Biochemist: The target is LptC, a periplasmic protein of the lipopolysaccharide export system: MIYDRKKPPYWAFEKGIYLEKFDSLFHTEASIKADTAYYYNKKELWKLIGNVHIQNLKGEKFDTELLYWDQNKKRVYSDQRVRIEQPDQIIYAIGFESNEQLTKYRFFKTEGIFYVDEDSVTPSDTLKTDSIK

The starting design is a 118-residue nanobody: QVQLVEYGGGSVQAGGYLRLSCVASGSFFRILAMGWYRQAPGKERELVASIDINGNTDYADSVKGRFTISRDNAKNTVYLQMNSLKPEDTAVYYCAALVLSYRIKEYWGQGTQVTVSS

Structure prediction before any mutation:
């Protein structure tokens, strides 16, 4: 590890972080967890690394290993693999970008979409048992 | 806007102690992390100690065992207890905070002088 005796150009959260983004009325708009995070002061940019979990107000969940939150451009993005869990489907993609609320997003390269039936949380996945729903 | 104001600087003999405080004021904010930095004449500003919202602390090697950072969330205040002071601790001490409101921003205090005489 490089020893740094100077004021770092960033804030480091190497024991994990949990962030809540708020609206103008101080209500939570989204939450973000990561194993490691850096906030680069000059760029006003977050870099989040390792087991990045995001949840928006719609309950959609985003999982990735690397995430950027650029406050100046008001964008959240990654160029890494991302898993998005929506109420009835799971999307796998390489890269995405979003508004800061994570309510309007697009994928760069969709790899697959898997449909999830929430009523089938029972062991109907055992093919010996009749579907309960 | 958030403002940070440092208190508690002054002059002390080597082996003595001082307690710095940094008070954050403003409307509708949360402090994600606060830290103390110091700058001696002709040197670059360096991290002394930091504490985050979860209470995780970090210290410069040169102050471990002598300095203790703590916070009082109700008062939006961070403290630096400085024991066993040495002449090489002489510097202007600055409080910094990473603050969450609509945006995440870094704020700095104006600094407080600490002078340790031999």
């Amino acid at each position: 590890m490089i020893y740094d005796r100077k004021k770092p150009p960033y804030w480091a959260f190497e024991k994990g972080i949990y962030l809540e983004k708020f609206d103008s009325l101080f209500h939570t708009e989204a939450s973000i967890k990561a194993d490691t995070a850096y906030y680069y002061n000059k760029k006003e940019l977050w870099k989040l690394i390792g087991n990045v979990h995001i949840q928006n107000l719609k309950g959609e969940k985003f999982d990735t290993e690397l995430l950027y939150w650029d406050q100046n451009k008001k964008r959240v993005y990654s160029d890494q693999r991302v898993r998005i869990e929506q109420p009835d489907q799971i999307i796998y993609a390489i890269g995405f970008e979003s508004n800061e609320q994570l309510t309007k997003y697009r994928f760069f390269k969709t790899e697959g979409i898997f449909y999830v039936d929430e009523d089938s949380v029972t062991p109907s996945d055992t093919l010996k048992t009749d579907s309960i729903k | 806007q958030v403002q940070l104001v440092e208190y508690g600087g002054g002059s002390v003999q080597a082996g003595g102690y001082l307690r710095l405080s940094c008070v954050a004021s403003g409307s509708f904010f949360r402090i994600l992390a606060m830290g103390w930095y110091r700058q001696a004449p002709g040197k670059e500003r360096e991290l002394v100690a930091s504490i985050d919202i979860n209470g995780n602390t970090d210290y410069a090697d040169s102050v471990k065992g002598r300095f203790t950072i703590s916070r009082d969330n109700a008062k939006n205040t961070v403290y630096l207890q400085m024991n066993s002071l040495k002449p090489e601790d002489t510097a202007v001490y600055y409080c910094a905070a990473l603050v969450l409101s609509y945006r995440i921003k870094e704020y700095w205090g104006q600094g407080t002088q600490v002078t340790v005489s031999s």

How does it sit on the target?

Structural biologist: Numbering sequentially along each chain, the binder's Leu32, Ala33, Ala96, Leu98 and Ile104 cover a largely aromatic strand surface formed by target Trp11, Phe13, Leu19, Tyr39, Trp46 and Trp69. All structures and binding outcomes here are computed, not measured.

Biochemist: How does mutating the binder's phenylalanine 29 to isoleucine stack up against the start?

Structural biologist: Far behind in predicted binding. Phe29, in CDR1, only grazes target Phe26. The variant cannot be placed reliably, so contacts don't explain the drop. The start remains the working design.

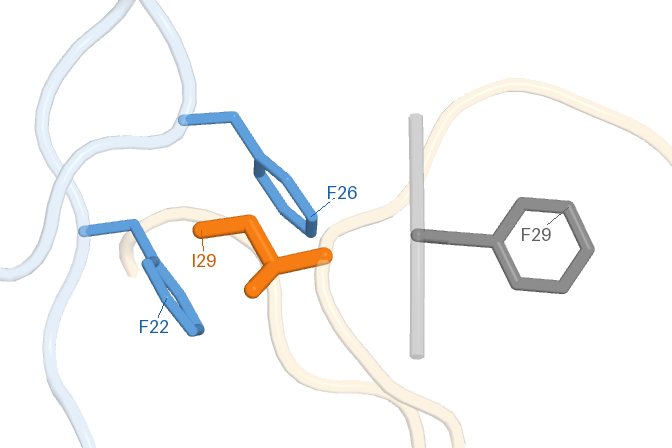
Phenylalanine 29 to isoleucine, overlaid on the starting pose, with the old side chain gray, the new one orange, and target Phe22 and Phe26 blue. Dashes in these pictures mark polar contacts in a single prediction; only those that persist from model to model count as bonds in the text.

Biochemist: What's the verdict on isoleucine 104 to histidine?

Structural biologist: Unfavorable, with weaker predicted binding. This CDR3 residue keeps its backbone hydrogen bonds to target Tyr39 and Gln71 and its packing against Tyr39, Trp46 and Trp69. Histidine adds hydrogen bonds to Trp46 and Gln71, but these may not repay burying a polar ring among aromatics.

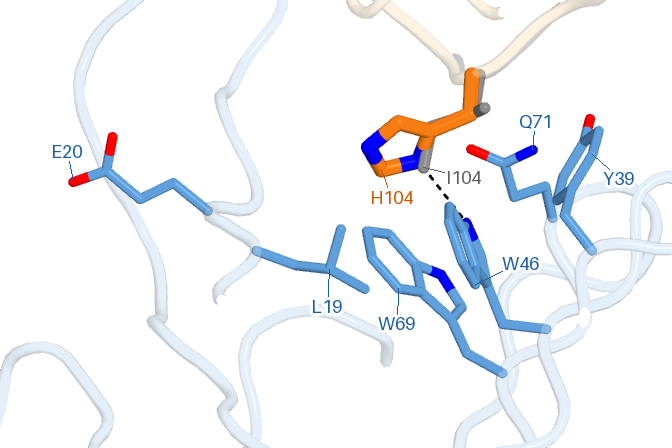
Isoleucine 104 to histidine, with target Tyr39, Trp46, Trp69 and Gln71.

Biochemist: Is phenylalanine 28 to tryptophan, with arginine 103 to aspartate, bad news?

Structural biologist: Yes, modelled binding suffers. In CDR1, Trp28 rests against target Phe22 and Phe26, where phenylalanine only brushed Phe26. But CDR3 loses Arg103's salt bridge to target Glu44 and its contact with Gln71, while binder Ile104 lets go of target Tyr39. Aspartate may be repelled by Glu44, though neither mutation is tested alone.

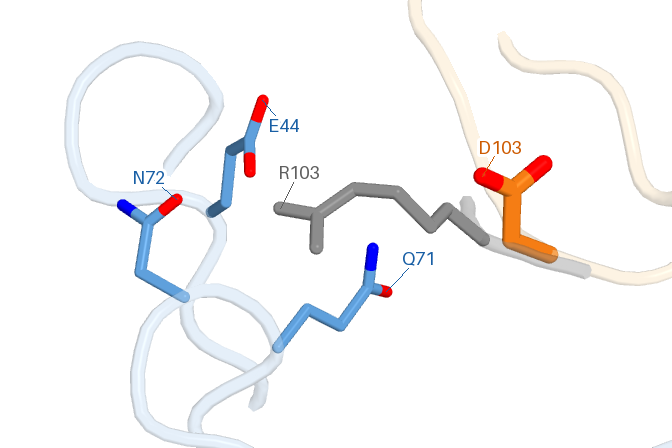
Arginine 103 to aspartate, with target Glu44, Gln71 and Asn72.

Biochemist: Does alanine 33 to leucine improve affinity?

Structural biologist: No, predicted affinity drops. Either residue at this CDR1 position touches target Trp11 and Phe13, and binder Gln39 even gains a hydrogen bond to the target's Asp4 backbone. I infer that leucine is too bulky to sit comfortably against the two rings.

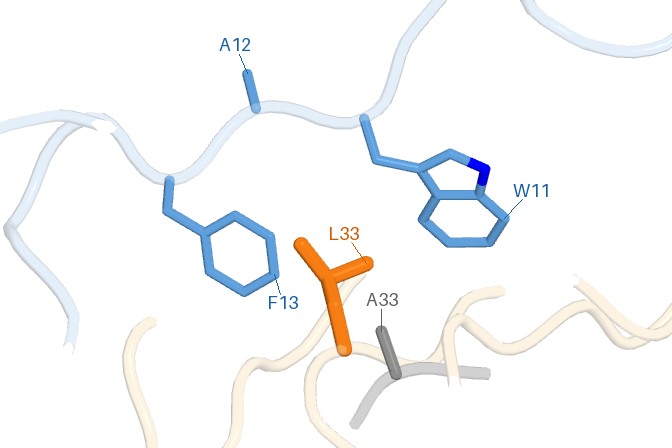
Alanine 33 to leucine, with target Trp11 and Phe13.

Biochemist: Does phenylalanine 29 to isoleucine, paired with alanine 96 to valine, improve the fit?

Structural biologist: Yes, computed binding improves, and this becomes the working design. Ile29 now lies against target Phe22 and Phe26, while Val96 in CDR3 keeps alanine's contact with target Trp11. Binder Tyr102 loses contact with target Asp23. Since Ile29 alone fared badly, its effect seems to depend on the surrounding sequence.

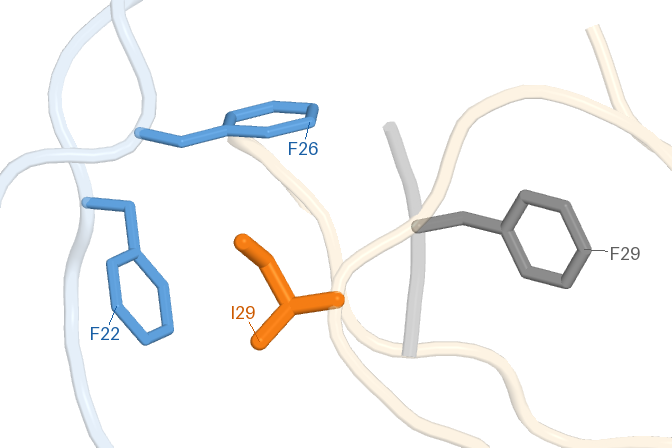
Phenylalanine 29 to isoleucine, with target Phe22 and Phe26.

Biochemist: If leucine 100 to methionine were built, would it beat the working design?

Structural biologist: Most likely. It is predicted to bind better and is carried forward. Leu100 in CDR3 touches target Phe22, whereas methionine reaches Leu19 too. Its longer, flexible chain plausibly bridges the two hydrophobic residues.

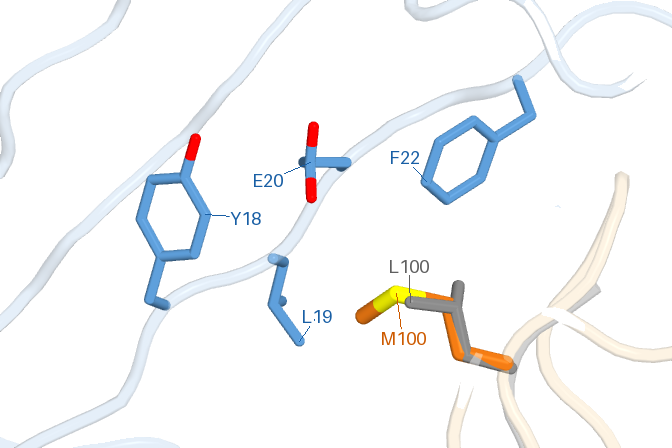
Leucine 100 to methionine, with target Leu19 and Phe22.

Biochemist: How does leucine 98 to methionine compare?

Structural biologist: It falls behind in predicted binding. Leu98 in CDR3 touches target Trp11, Phe13, Tyr39 and Trp46, and methionine retains only Trp11 and Tyr39. Binder Asp52 also loses Phe13. Branched leucine apparently fills this aromatic hollow better.

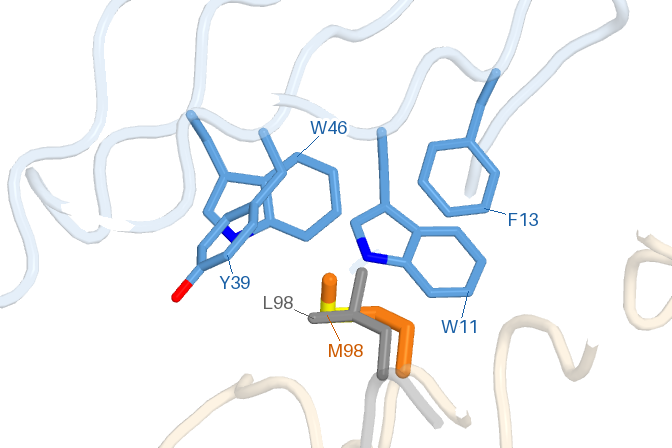
Leucine 98 to methionine, with target Trp11, Phe13, Tyr39 and Trp46.

Biochemist: What's the verdict on aspartate 52 to arginine with isoleucine 104 to leucine?

Structural biologist: Very unfavorable, with much weaker binding expected. Position 52 in CDR2 still touches target Phe13. Leu104 keeps the backbone bonds and the contacts with target Trp46 and Trp69, and adds packing against Gln71. However, the binder shifts, and its Leu32 leaves target Leu19. The charge reversal, the altered branching or both could be responsible.

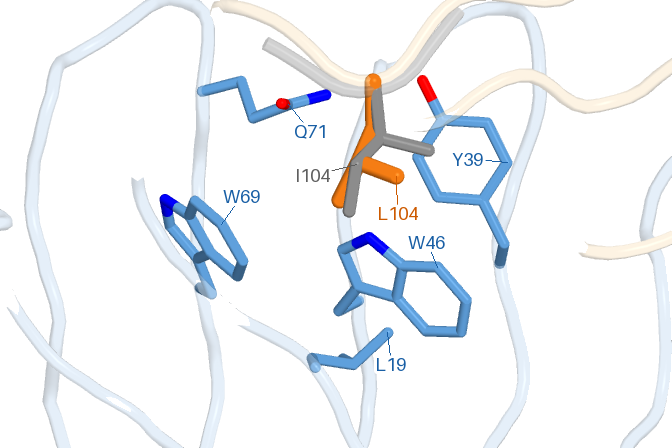
Isoleucine 104 to leucine, with target Leu19, Trp46, Trp69 and Gln71.

Biochemist: Does asparagine 56 to tyrosine, plus tyrosine 102 to tryptophan, hurt binding?

Structural biologist: No, the prediction is about neutral, and neither is kept. Tyr56 in CDR2 meets target Lys15 as asparagine did. Trp102 in CDR3 keeps the working design's backbone hydrogen bond to target Lys21 and adds contact with Phe26. The larger rings bring no evident net benefit.

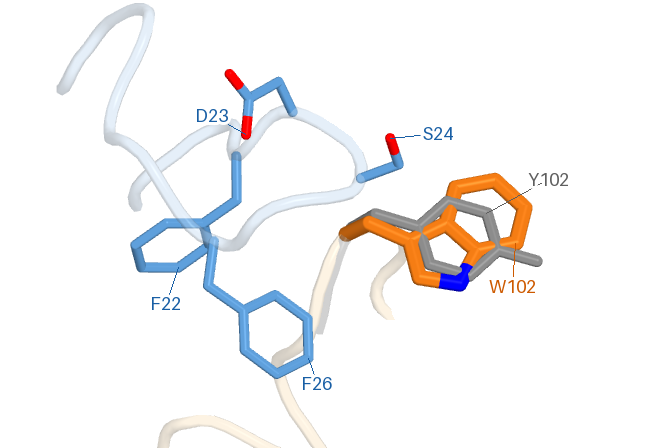
Tyrosine 102 to tryptophan, with target Phe22 and Phe26.

Biochemist: Does alanine 33 to glycine, with serine 50 to aspartate, raise affinity?

Structural biologist: No, predicted affinity falls sharply. Without alanine's methyl group, position 33 loses target Phe13 and hardly reaches Trp11. Position 50 in CDR2 makes no consistent target contact either way. Lost packing is a plausible cause, but the new charge may contribute.

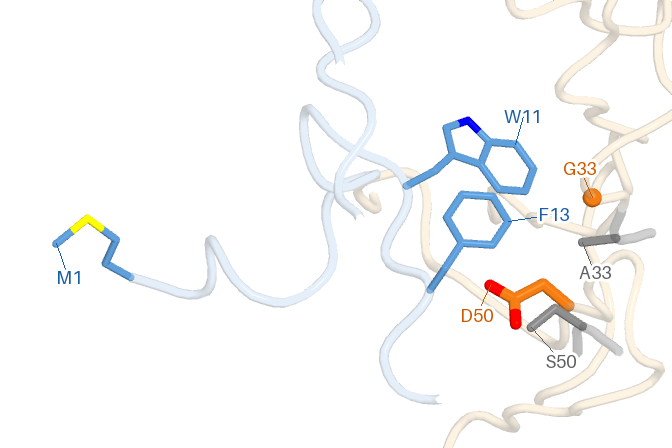
Alanine 33 to glycine and serine 50 to aspartate, with target Trp11 and Phe13.

Biochemist: Does alanine 33 to serine, with glutamate 106 to tyrosine, improve complementarity?

Structural biologist: No, modelled binding is far worse. Ser33 still touches target Trp11 and Phe13, but brings a hydroxyl to their rings. In CDR3, Tyr106 keeps packing against target Trp11 and Asn41 and adds Pro8, yet loses glutamate's hydrogen bonds to the first two. New framework contacts with target Lys6, Lys7 and Pro8 evidently don't compensate, and either mutation could be at fault.

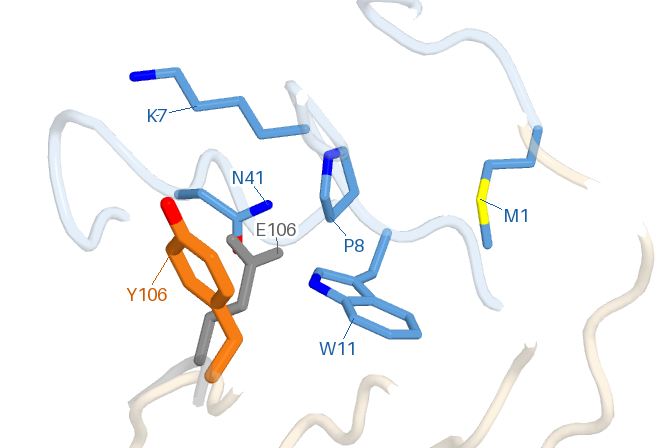
Glutamate 106 to tyrosine, with target Pro8, Trp11 and Asn41.

Biochemist: Would serine 27 to phenylalanine, with tyrosine 102 to asparagine, beat the working design?

Structural biologist: Probably not. They are predicted to be about even, so the working design stays. Phe27 in CDR1 turns a glancing touch on target Phe26 into packing, and binder Phe28 gains target Phe22. Asn102 also meets Phe26 but loses the backbone bond to target Lys21. Gains and losses may cancel.

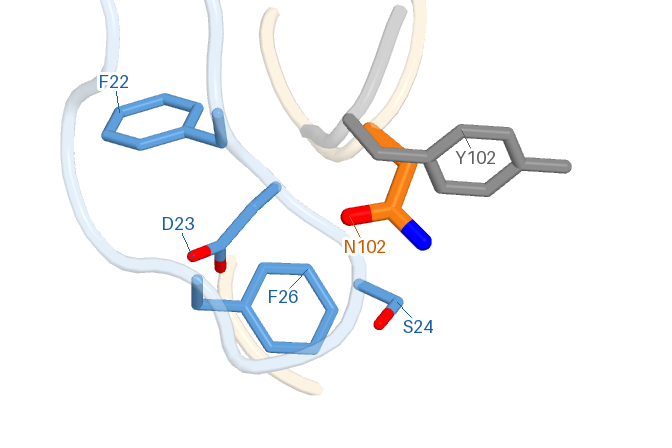
Tyrosine 102 to asparagine, with target Phe22 and Phe26.

Biochemist: Where does valine 96 to tyrosine, with glutamate 106 to glutamine, stand?

Structural biologist: Behind the working design in computed binding. Both residues keep touching target Trp11 and add Pro8, as do binder Tyr37 and Trp108 for Pro8 alone. Gln106 retains the hydrogen bonds to target Trp11 and Asn41, but no longer packs against Asn41. Bulk at 96 or lost charge at 106 could explain the decline.

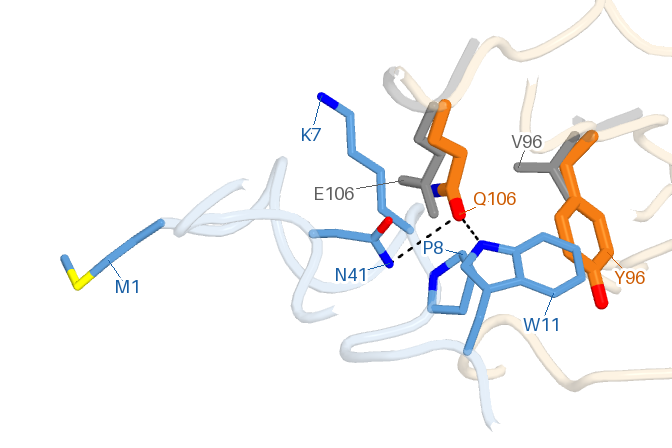
Valine 96 to tyrosine and glutamate 106 to glutamine, with target Pro8, Trp11 and Asn41.

Biochemist: And the verdict on arginine 103 to threonine with lysine 105 to asparagine?

Structural biologist: Unfavorable, with weaker binding predicted. Thr103 gives up the salt bridge to target Glu44, packing against Gln71 and a hydrogen bond to Asn72. Nearby in CDR3, Asn105 loses lysine's faint contact with target Tyr39 and Glu44. Both designs lacking Arg103 decline, which suggests it matters, although neither isolates it.

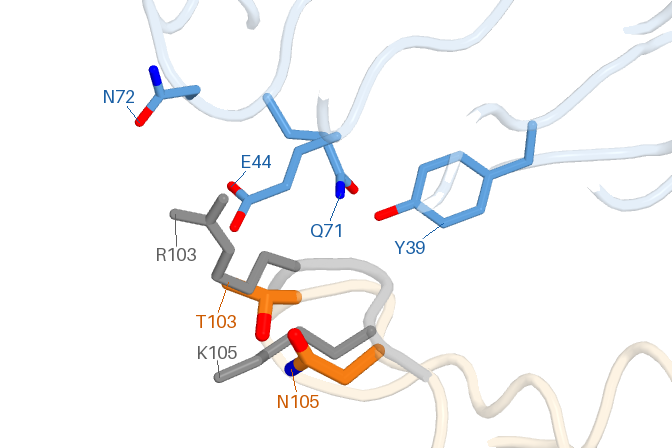
Arginine 103 to threonine and lysine 105 to asparagine, with target Tyr39, Glu44, Gln71 and Asn72.

Biochemist: Is valine 96 to alanine, with tyrosine 102 to threonine, bad news?

Structural biologist: No, predicted binding rises, and both mutations enter the working design. Ala96 still touches target Trp11. Thr102 keeps the backbone bond to target Lys21 and adds contact with Phe26. In the framework, Arg38 gains a salt bridge to target Asp4 and Arg45 a backbone bond to target Lys7, although binder Glu46 comes close to the like-charged Asp4. Neither mutation can take sole credit.

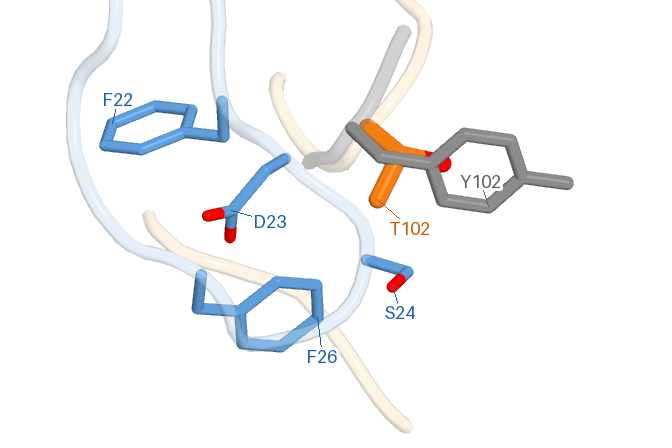
Tyrosine 102 to threonine, with target Phe22 and Phe26.

Biochemist: Does alanine 96 to tryptophan, with isoleucine 104 to leucine, improve affinity?

Structural biologist: No, predicted affinity drops steeply. Ala96 sat against target Trp11, and Ile104 against target Trp46 and Trp69, but the variant has no trustworthy placement for comparison. Crowding at 96 is only a guess, especially as the other Leu104 design also fared badly.

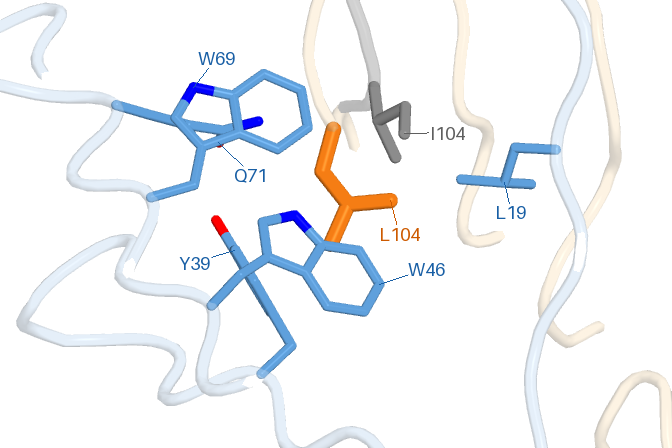
Isoleucine 104 to leucine, with target Tyr39, Trp46, Trp69 and Gln71.

Biochemist: Which design ranks best overall?

Structural biologist: The one combining phenylalanine 29 to isoleucine, leucine 100 to methionine and tyrosine 102 to threonine, with position 96 back at alanine. It is predicted to bind far better than the start, through a confidently modelled interface.

Its sequence is: QVQLVEYGGGSVQAGGYLRLSCVASGSFIRILAMGWYRQAPGKERELVASIDINGNTDYADSVKGRFTISRDNAKNTVYLQMNSLKPEDTAVYYCAALVMSTRIKEYWGQGTQVTVSS

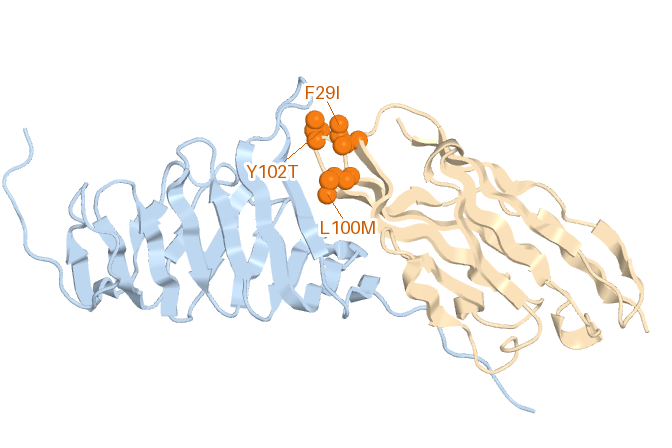
The final complex, with the target pale blue, the binder pale orange, and the changed side chains Ile29, Met100 and Thr102 as orange spheres.

Biochemist: So what does this target want from a binder?

Structural biologist: The predictions favor closely fitted hydrophobic side chains on its aromatic strands. That means small residues at binder positions 33 and 96 against target Trp11, Leu32 and Leu98 against target Phe13 and Trp46, and Ile104 against target Trp46 and Trp69. Flexible Met100 spans target Leu19 and Phe22. Ile29 and Thr102 meet target Phe26, though the former depends on context and position 102 tolerates several side chains.

Around that core, they favor a positive Arg103 facing target Glu44, and a negative Glu106 bonding to target Lys7, Trp11 and Asn41. Backbone hydrogen bonds from positions 102 and 104 anchor CDR3, while the framework holds the target's amino-terminal stretch.

They disfavor leucine at 33, methionine at 98 and histidine at 104. Paired mutations also caution, less directly, against glycine or serine at 33, aromatics at 96, leucine at 104, and removing the charges at 103 and 106. Extra contacts alone are a poor guide, since several designs gain them and are still predicted to bind worse.